# Fitting a nanobody to the helices of a bacterial isomerase

The target is 5-carboxymethyl-2-hydroxymuconate Delta-isomerase from Rickettsiales, or possibly one domain of it. The site is a helical surface that mixes nonpolar, polar and charged side chains. Every structure here is computed, and each mutation's effect is inferred from a prediction, not measured.

Target sequence: MPHAVIEYTTNVNYPTEFAKITQIVHNVMIQSKLFSVKDIKTRSHKIDDFLLGEKGRQGSFVHVTIYLLEGRTILQKQTLSETLLEALQAPLINVDQLTINIQEIVKDTYRKHVRS

Starting nanobody, 120 residues: QVQLQESGGGLVQPGGSLRLSCAASGSILGILRMGWYRQDPGKGRELVALIYSRGRTNYAGSVKGRFTISRDNAKNTVYLEMSSLKPEDTAVYYCNALILTADLAVPHFWGQGTQVTVSS

Predicted structure:
């Protein structure tokens, strides 16, 4: 753990390659100091079939979900989500809605193997 | 280069007030947040207050209701209004800014520190 997952709609002229957005999220995760850098897994998914409220297919959004193990404080999680939101506002200026969710994962059901 | 310039520290009696300022200068693409940390001798730096570019704030519990952080985006300057000061607020106060740079890094920048002393 952790995993950062980015979902983005295809109806936006992003000012840069979306790979750079993925890199910004990854760098925020590193800078948070909440995780071992080796464990941070960051990815983005292009979303072709979407609707946003009354705008329907003309609406655009980017949603970021951060999966992390339970045990961080409310302040640590708030700081992480606020930092992500602020880091992404300028690069995602053309997006109607940007949302960040922090999702805790139960430790007792999580499993990891690292190839040696 | 990015530099942070702190001012406003000093000696004050218990119950008194101080205003700290921190101005960021240099090659800045975007400031994600600015804030204040403080450090007692022999201890690590402790968060005091943060302010984000959109004005959302977070405070340490020990200062909530007594300290107010504010930001002037036109001047890239953050302020900490400290009131009802107590001897336990005595520390070196460090300005911190989290900045998005052109290489997409999100580095922290720190000031050199300003001493706040609360004593009778």
């Amino acid at each position: 753990m952790p995993h950062a997952v980015i979902e983005y709609t295809t109806n936006v002229n992003y000012p840069t390659e979306f790979a750079k957005i993925t890199q910004i999220v990854h760098n925020v995760m590193i800078q948070s100091k909440l995780f071992s850098v080796k464990d941070i897994k960051t990815r983005s998914h292009k979303i072709d079939d979407f609707l946003l409220g009354e705008k329907g297919r003309q609406g655009s959004f980017v949603h970021v979900t951060i999966y992390l193990l339970e045990g961080r404080t409310i302040l640590q999680k708030q700081t992480l989500s606020e930092t992500l939101l602020e880091a992404l506002q300028a690069p995602l200026i053309n997006v109607d809605q940007l949302t960040i969710n922090i999702q805790e994962i139960v430790k007792d059901t999580y499993r990891k193997h690292v190839r040696s | 280069q990015v530099q942070l310039q702190e001012s406003g520290g000093g000696l004050v009696q218990p119950g008194g007030s101080l205003r700290l300022s921190c101005a960021a200068s240099g090659s800045i693409l975007g400031i994600l947040r600015m804030g204040w940390y403080r450090q007692d001798p022999g201890k690590g730096r402790e968060l005091v207050a943060l302010i984000y570019s959109r004005g959302r704030t977070n405070y340490a519990g020990s200062v909530k209701g007594r300290f107010t952080i504010s930001r002037d985006n036109a001047k890239n300057t953050v302020y900490l209004e400290m009131s009802s000061l107590k001897p336990e607020d005595t520390a070196v106060y460090y300005c911190n800014a989290l900045i998005l740079t052109a290489d997409l890094a999100v580095p922290h920048f720190w000031g050199q520190g300003t001493q706040v002393t609360v004593s009778s």

Numbering is sequential along each chain and follows no antibody scheme. Mutations are always in the nanobody, whose starting sequence is the first running best.

In its CDR1 loop, Leu32 rests on target Glu86 and Ala87, and Arg33 hydrogen-bonds to target Thr83. In CDR2, Tyr52, Ser53 and Arg56 engage the target's Glu82 and Glu86. In CDR3, Leu100 and Leu104 lie against target Ile24.

## 1. Positions 50 and 52

What happens with tryptophan in place of Leu50 and proline in place of Tyr52? Predicted binding is essentially unchanged, and the running best stays. Neither side chain at position 50 makes a steady contact. Tyr52 lay against target Glu82 and Glu86, whereas proline only grazes Glu86, and the salt bridge from Arg56 to target Glu82 disappears. The contacts do not explain why these losses cost so little.

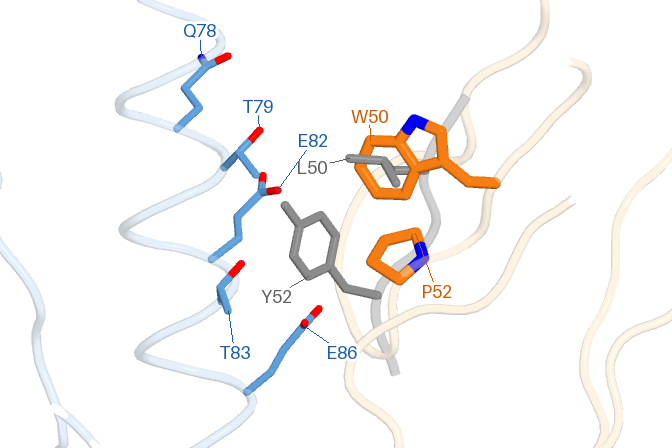
Proline for Tyr52 and tryptophan for Leu50 near target Glu82 and Glu86, with old side chains gray, new ones orange and target residues blue. These views use one predicted model apiece and draw its polar contacts as dashes; a bond that most other predictions lack is treated as absent in the text.

## 2. Positions 52 and 98

How does a mutant fare with valine in place of Tyr52 and aspartate in place of Leu98? It is expected to be a weaker binder and is set aside. It has no reliable placement on the target, so only the old contacts offer clues. Valine has less reach than the ring that met target Glu82 and Glu86, and aspartate brings a negative charge to a position that brushed target Thr83, near those acids.

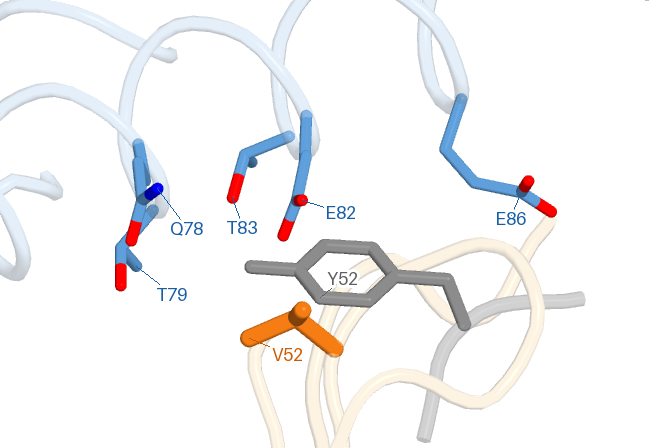
Valine for Tyr52, with target Glu82, Thr83 and Glu86.

## 3. Positions 56 and 98

What about lysine in place of Arg56 and tyrosine in place of Leu98? The predicted effect is negative, and the starting design remains. The mutant's position is uncertain. Lysine keeps the charge but lacks arginine's flat, forked tip, which may matter for pairing with target Glu82. Tyrosine also adds bulk where leucine had little contact.

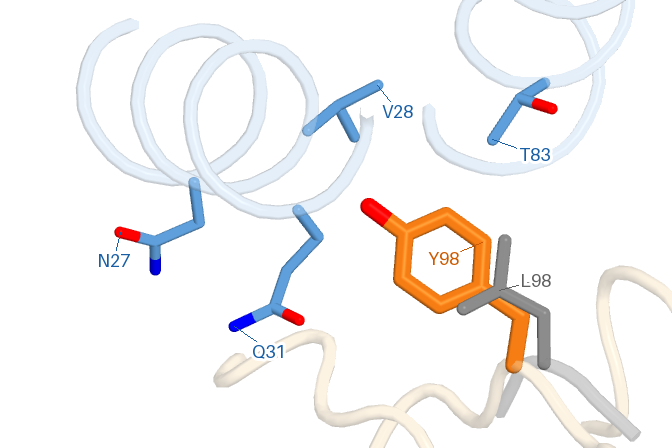
Tyrosine for Leu98, with target Asn27, Val28, Gln31 and Thr83.

## 4. Positions 53 and 104

Suppose valine stands in place of Ser53 and lysine in place of Leu104: what follows? Predicted binding is reduced, and neither mutation is kept. No dependable pose emerges. Valine has no hydroxyl to hydrogen-bond with target Glu86 as serine did. Lysine puts a positive charge where leucine nestled against target Lys20 and Ile24, plausibly a poor match for both.

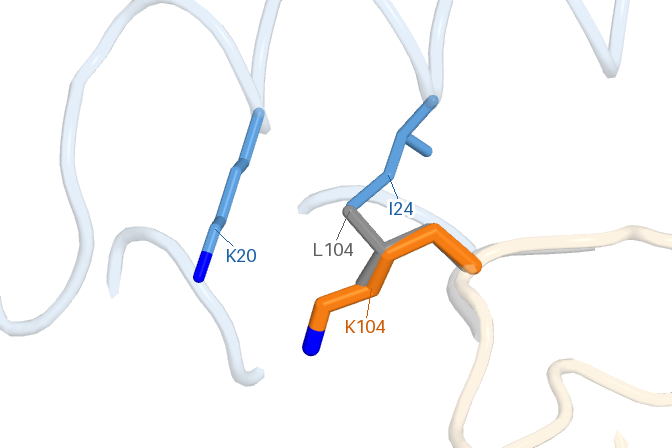
Lysine for Leu104, with target Lys20 and Ile24.

## 5. Positions 53 and 98

What comes of alanine in place of Ser53 and proline in place of Leu98? The pair is predicted to be harmful and is dropped. How this mutant docks is unclear. Alanine removes the hydroxyl available to target Glu86, while proline could distort the base of CDR3, even though Leu98 hardly met the target.

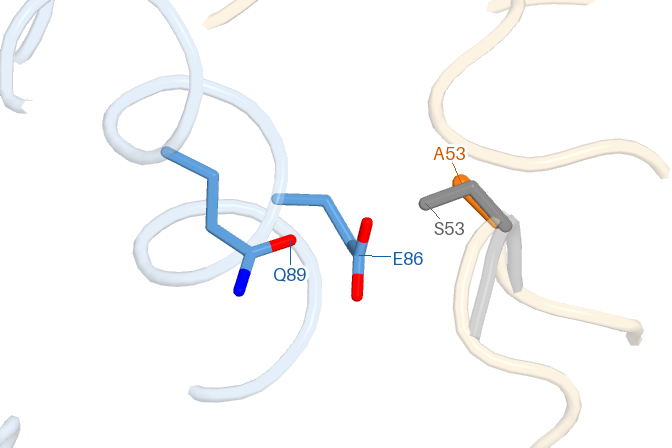
Alanine for Ser53, laid onto the earlier design's pose, with target Glu86 and Gln89.

## 6. Positions 33 and 52

What do leucine in place of Arg33 and histidine in place of Tyr52 do? The modelled interface improves, and this mutant becomes the running best. Leucine gives up the hydrogen bond to target Thr83 and only skims Thr79. Histidine, however, sits against target Thr79 and hydrogen-bonds to Glu82, where tyrosine simply made contact. Leu32 also gains packing against target Thr83, and Ser53 against Glu86. A polar ring may suit the acidic surface, but the two mutations cannot be credited separately.

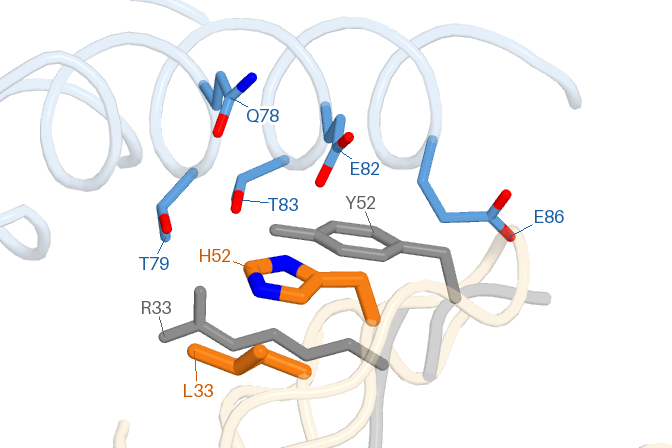
Histidine for Tyr52 and leucine for Arg33, with target Thr79, Glu82, Thr83 and Glu86.

## 7. Positions 31 and 56

Starting from that design, what is the effect of lysine in place of Ile31 and histidine in place of Arg56? The modelled interface deteriorates sharply, so both are discarded. The mutant cannot be placed with confidence. Ile31 was peripheral, just reaching target Glu86, but Arg56 leaned on target Gln78 and formed a salt bridge with Glu82. Shorter and mostly uncharged, histidine probably cannot replace that bridge.

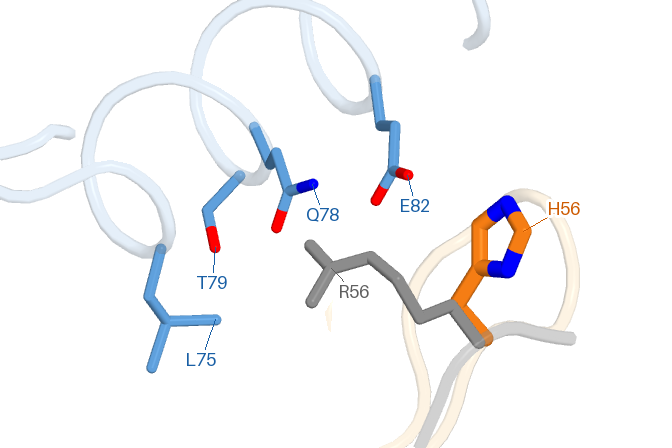
Histidine for Arg56, laid onto the earlier design's pose, with target Gln78 and Glu82.

## 8. Positions 32 and 100

How does the nanobody respond to phenylalanine in place of both Leu32 and Leu100? It is expected to be a much weaker binder, and the running best stands. No trustworthy arrangement is found. Leu32 fitted against target Thr83, Glu86 and Ala87, and Leu100 against Ile24. Both positions stay nonpolar, so the size or shape of a rigid ring is the likelier problem.

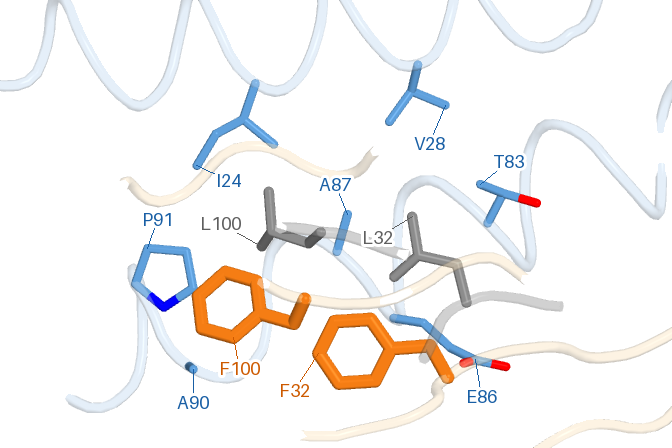
Phenylalanine for Leu32 and Leu100, with target Ile24, Thr83, Glu86 and Ala87.

## 9. Positions 32 and 104

And if phenylalanine in place of Leu32 is paired with isoleucine in place of Leu104? The predicted effect is strongly negative, the pose is unresolved, and the mutant is dropped. Phe32 is shared with the previous mutant, which casts suspicion on it without isolating it. Isoleucine branches closer to the backbone than leucine and might disturb both the packing on target Lys20 and Ile24 and the backbone hydrogen bond to target Asn27.

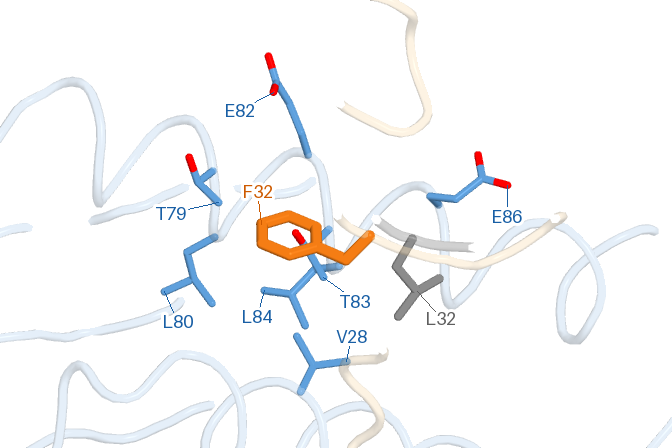
Phenylalanine for Leu32, laid onto the earlier design's pose, with target Thr83 and Glu86.

## 10. Positions 56 and 100

What results from leucine in place of Arg56 and arginine in place of Leu100? Predicted binding is greatly reduced, and neither is retained. Although the docking is uncertain, the chemistry suggests mismatches. Leucine cannot form a salt bridge with target Glu82, and arginine brings charge to the nonpolar contact with target Ile24.

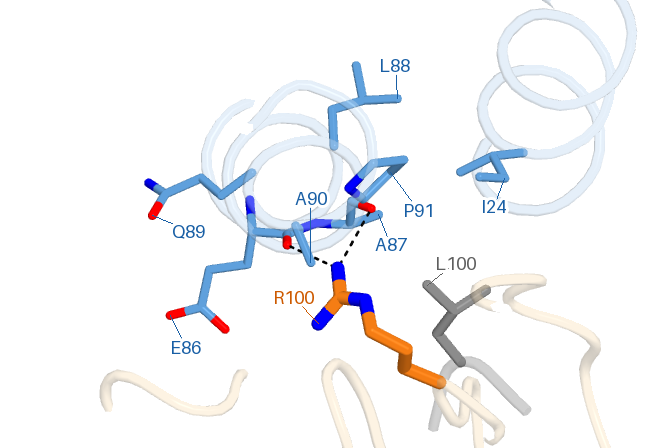
Arginine for Leu100, with target Ile24, Ala87 and Pro91.

## 11. Positions 32 and 106

What would methionine in place of Leu32 and glutamate in place of Val106 do? Together they are predicted to be very harmful, and the running best holds. The mutant has no well-defined pose. Flexible methionine may fit less snugly against target Thr83, Glu86 and Ala87. Val106 covered target Asn27, Val28 and Gln31, where a carboxylate could lose water without finding a positive partner.

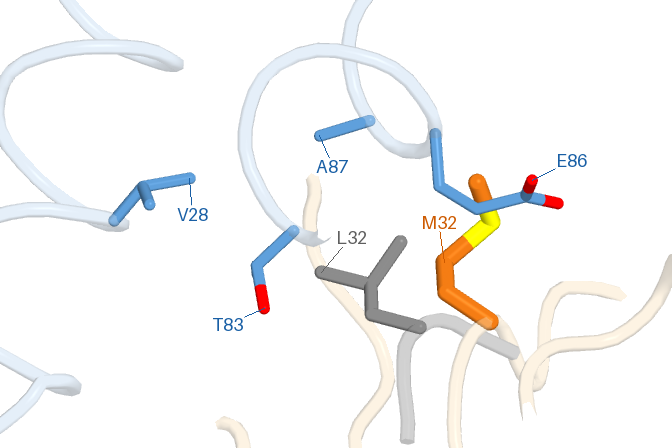
Methionine for Leu32, with target Thr83, Glu86 and Ala87.

## 12. Positions 53 and 104

How does arginine in place of both Ser53 and Leu104 turn out? The modelled interface deteriorates severely, and the pair is rejected. Without a reliable pose, the cause stays open. Arginine at 53 replaces a small hydrogen-bonding partner of target Glu86 with a large, oppositely charged one. At 104 it replaces leucine's packing on target Ile24 and could repel target Lys20.

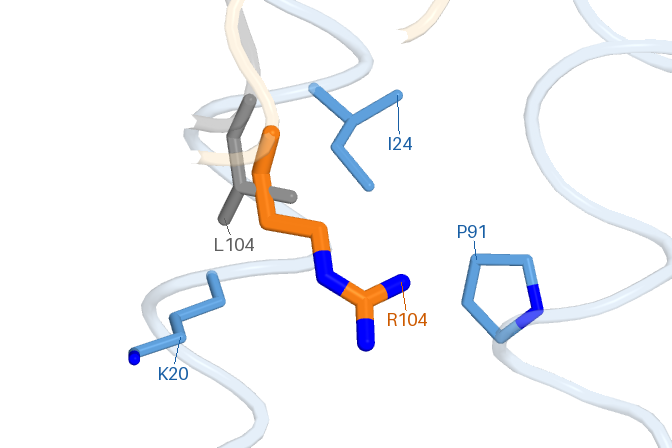
Arginine for Leu104, with target Lys20 and Ile24.

## 13. Positions 32 and 58

What follows from isoleucine in place of Leu32 and arginine in place of Asn58? The mutant is expected to be a weaker binder and is not kept. Its placement is doubtful. Isoleucine changes the shape presented to target Thr83, Glu86 and Ala87. Asn58 lightly touched target Leu75, a greasy neighbour that may not suit arginine's charge.

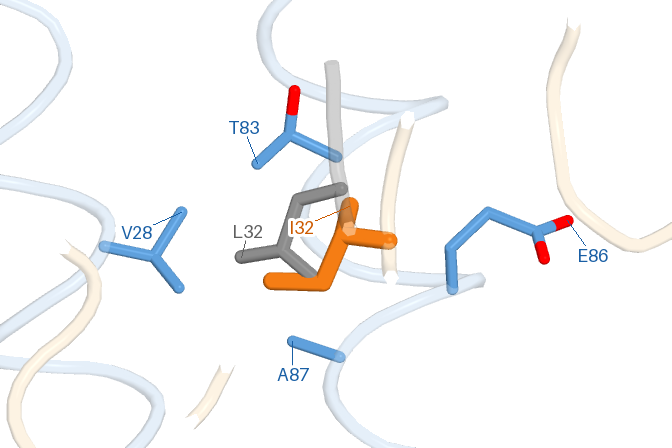
Isoleucine for Leu32, with target Thr83, Glu86 and Ala87.

## 14. Positions 56 and 106

What changes with leucine in place of Arg56 and isoleucine in place of Val106? Predicted binding is reduced, leaving the running best as it was. The complex is not confidently modelled. As in mutant 10, leucine cannot pair with the charge of target Glu82. Isoleucine adds just one carbon beside target Asn27, Val28 and Gln31, and its share of the loss is unknown.

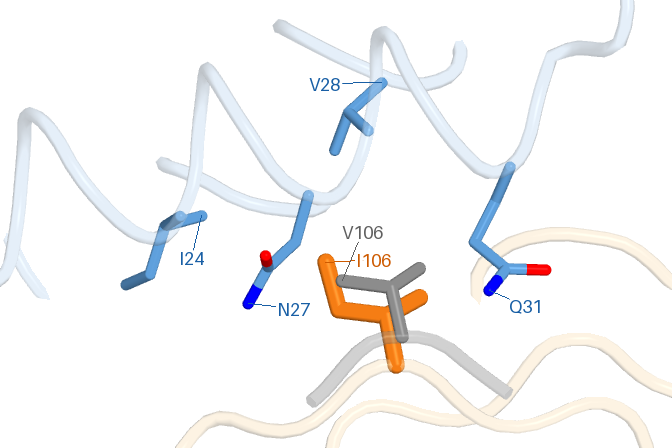
Isoleucine for Val106, with target Asn27, Val28 and Gln31.

## 15. Positions 52 and 58

What is the outcome of phenylalanine in place of His52 and leucine in place of Asn58? The predicted effect is strongly positive, making this the running best. Phenylalanine gives up histidine's hydrogen bond to target Glu82 but spreads across Glu82, Thr83 and Glu86. Leucine settles against target Leu75, Gln78 and Thr79, where asparagine had only a glancing contact with Leu75.

Nearby, framework Leu47 now meets target Leu75, Leu50 meets Thr79, and the backbone of Arg54 hydrogen-bonds to Glu86, although Leu32 loses its contact with Thr83. The pair seems to create a broad nonpolar face along the helix. Even glutamate and threonine offer carbon atoms for such a face to cover.

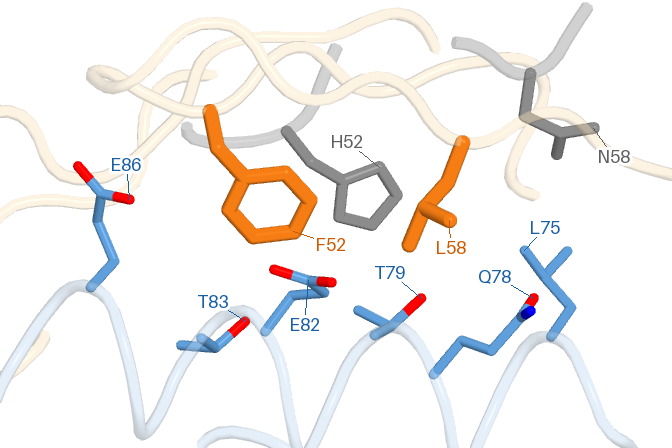
Phenylalanine for His52 and leucine for Asn58, with target Leu75, Gln78, Thr79, Glu82, Thr83 and Glu86.

## 16. Positions 33 and 53

On this background, what do arginine in place of Leu33 and arginine in place of Ser53 bring? Predicted binding is improved, and both join the running best. Leu33 scarcely reached target Thr83, while the restored arginine hydrogen-bonds to it. Arg53 goes beyond serine's hydrogen bond and packing at target Glu86, forming a salt bridge and hydrogen bonds involving each residue's backbone. His108 loses its packing on target Gln31.

Arg53 also appeared in mutant 12, so that predicted loss may have come from Arg104 or from the different surrounding sequence.

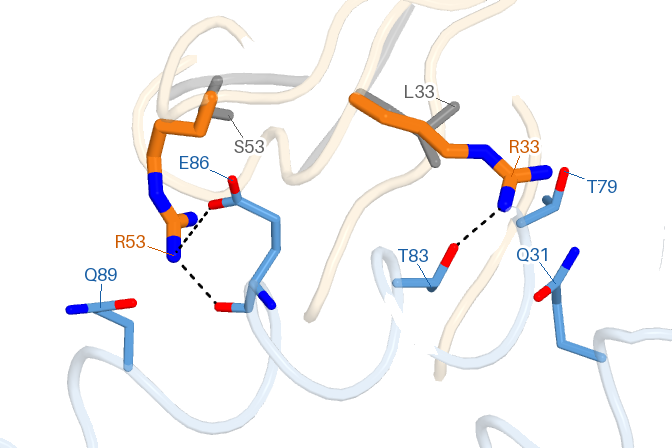
Arginine for Ser53 and Leu33, with target Thr83 and Glu86.

## 17. Positions 33 and 106

What happens with leucine in place of Arg33 and proline in place of Val106? The mutant is expected to be a far weaker binder, and neither mutation is adopted. Leucine touches target Thr83 but cannot hydrogen-bond to it. Proline makes a backbone hydrogen bond to target Gln31 but loses valine's packing across Asn27, Val28 and Gln31.

Arg54 gains a hydrogen bond to target Gln89 but loses its salt bridge with Glu82, and both Leu32's packing and Arg53's backbone hydrogen bond at target Glu86 vanish. Because Leu33 was present in earlier running bests, proline is the likelier cause, though it is not tested alone.

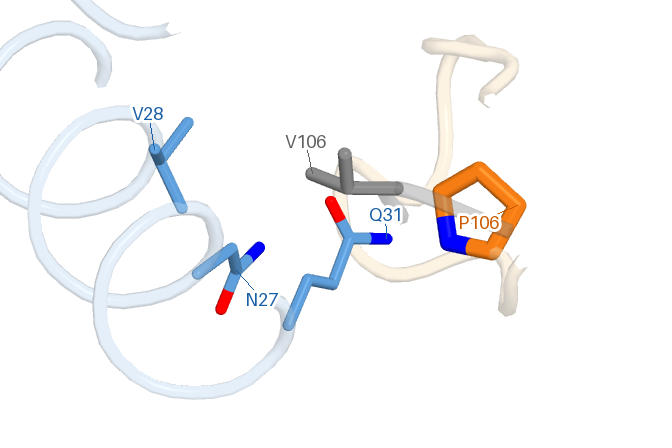
Proline for Val106, with target Asn27, Val28 and Gln31.

## What the target asks of a binder

The best design overall is mutant 16: QVQLQESGGGLVQPGGSLRLSCAASGSILGILRMGWYRQDPGKGRELVALIFRRGRTLYAGSVKGRFTISRDNAKNTVYLEMSSLKPEDTAVYYCNALILTADLAVPHFWGQGTQVTVSS

It differs from the start by Phe52, Arg53 and Leu58. Its interface is confidently modelled, and it is expected to be a much stronger binder than the starting nanobody.

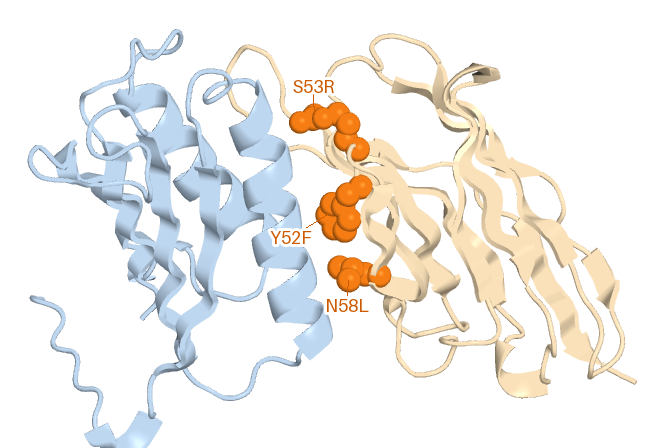
The final complex, with the target pale blue, the nanobody pale orange and side chains that differ from the start as orange spheres.

The predictions favor positive charge facing the target's Glu82 and Glu86, supplied by the nanobody's Arg53, Arg54 and Arg56, with Arg33 hydrogen-bonding to target Thr83. Beside these they favor nonpolar cover: Phe52 over target Glu82, Thr83 and Glu86, and Leu47, Leu50 and Leu58 along target Leu75, Gln78 and Thr79.

Elsewhere they favor keeping the existing aliphatic side chains: Leu32 at target Glu86 and Ala87, Leu100 and Leu104 at target Ile24, and Val106 at target Asn27, Val28 and Gln31. They disfavor replacing Arg56, reshaping Leu32, putting charge at nanobody positions 100, 104 or 106, and placing proline at 98 or 106. Since every mutant carries a pair of mutations, these preferences are inferences from patterns, not proof for any single residue.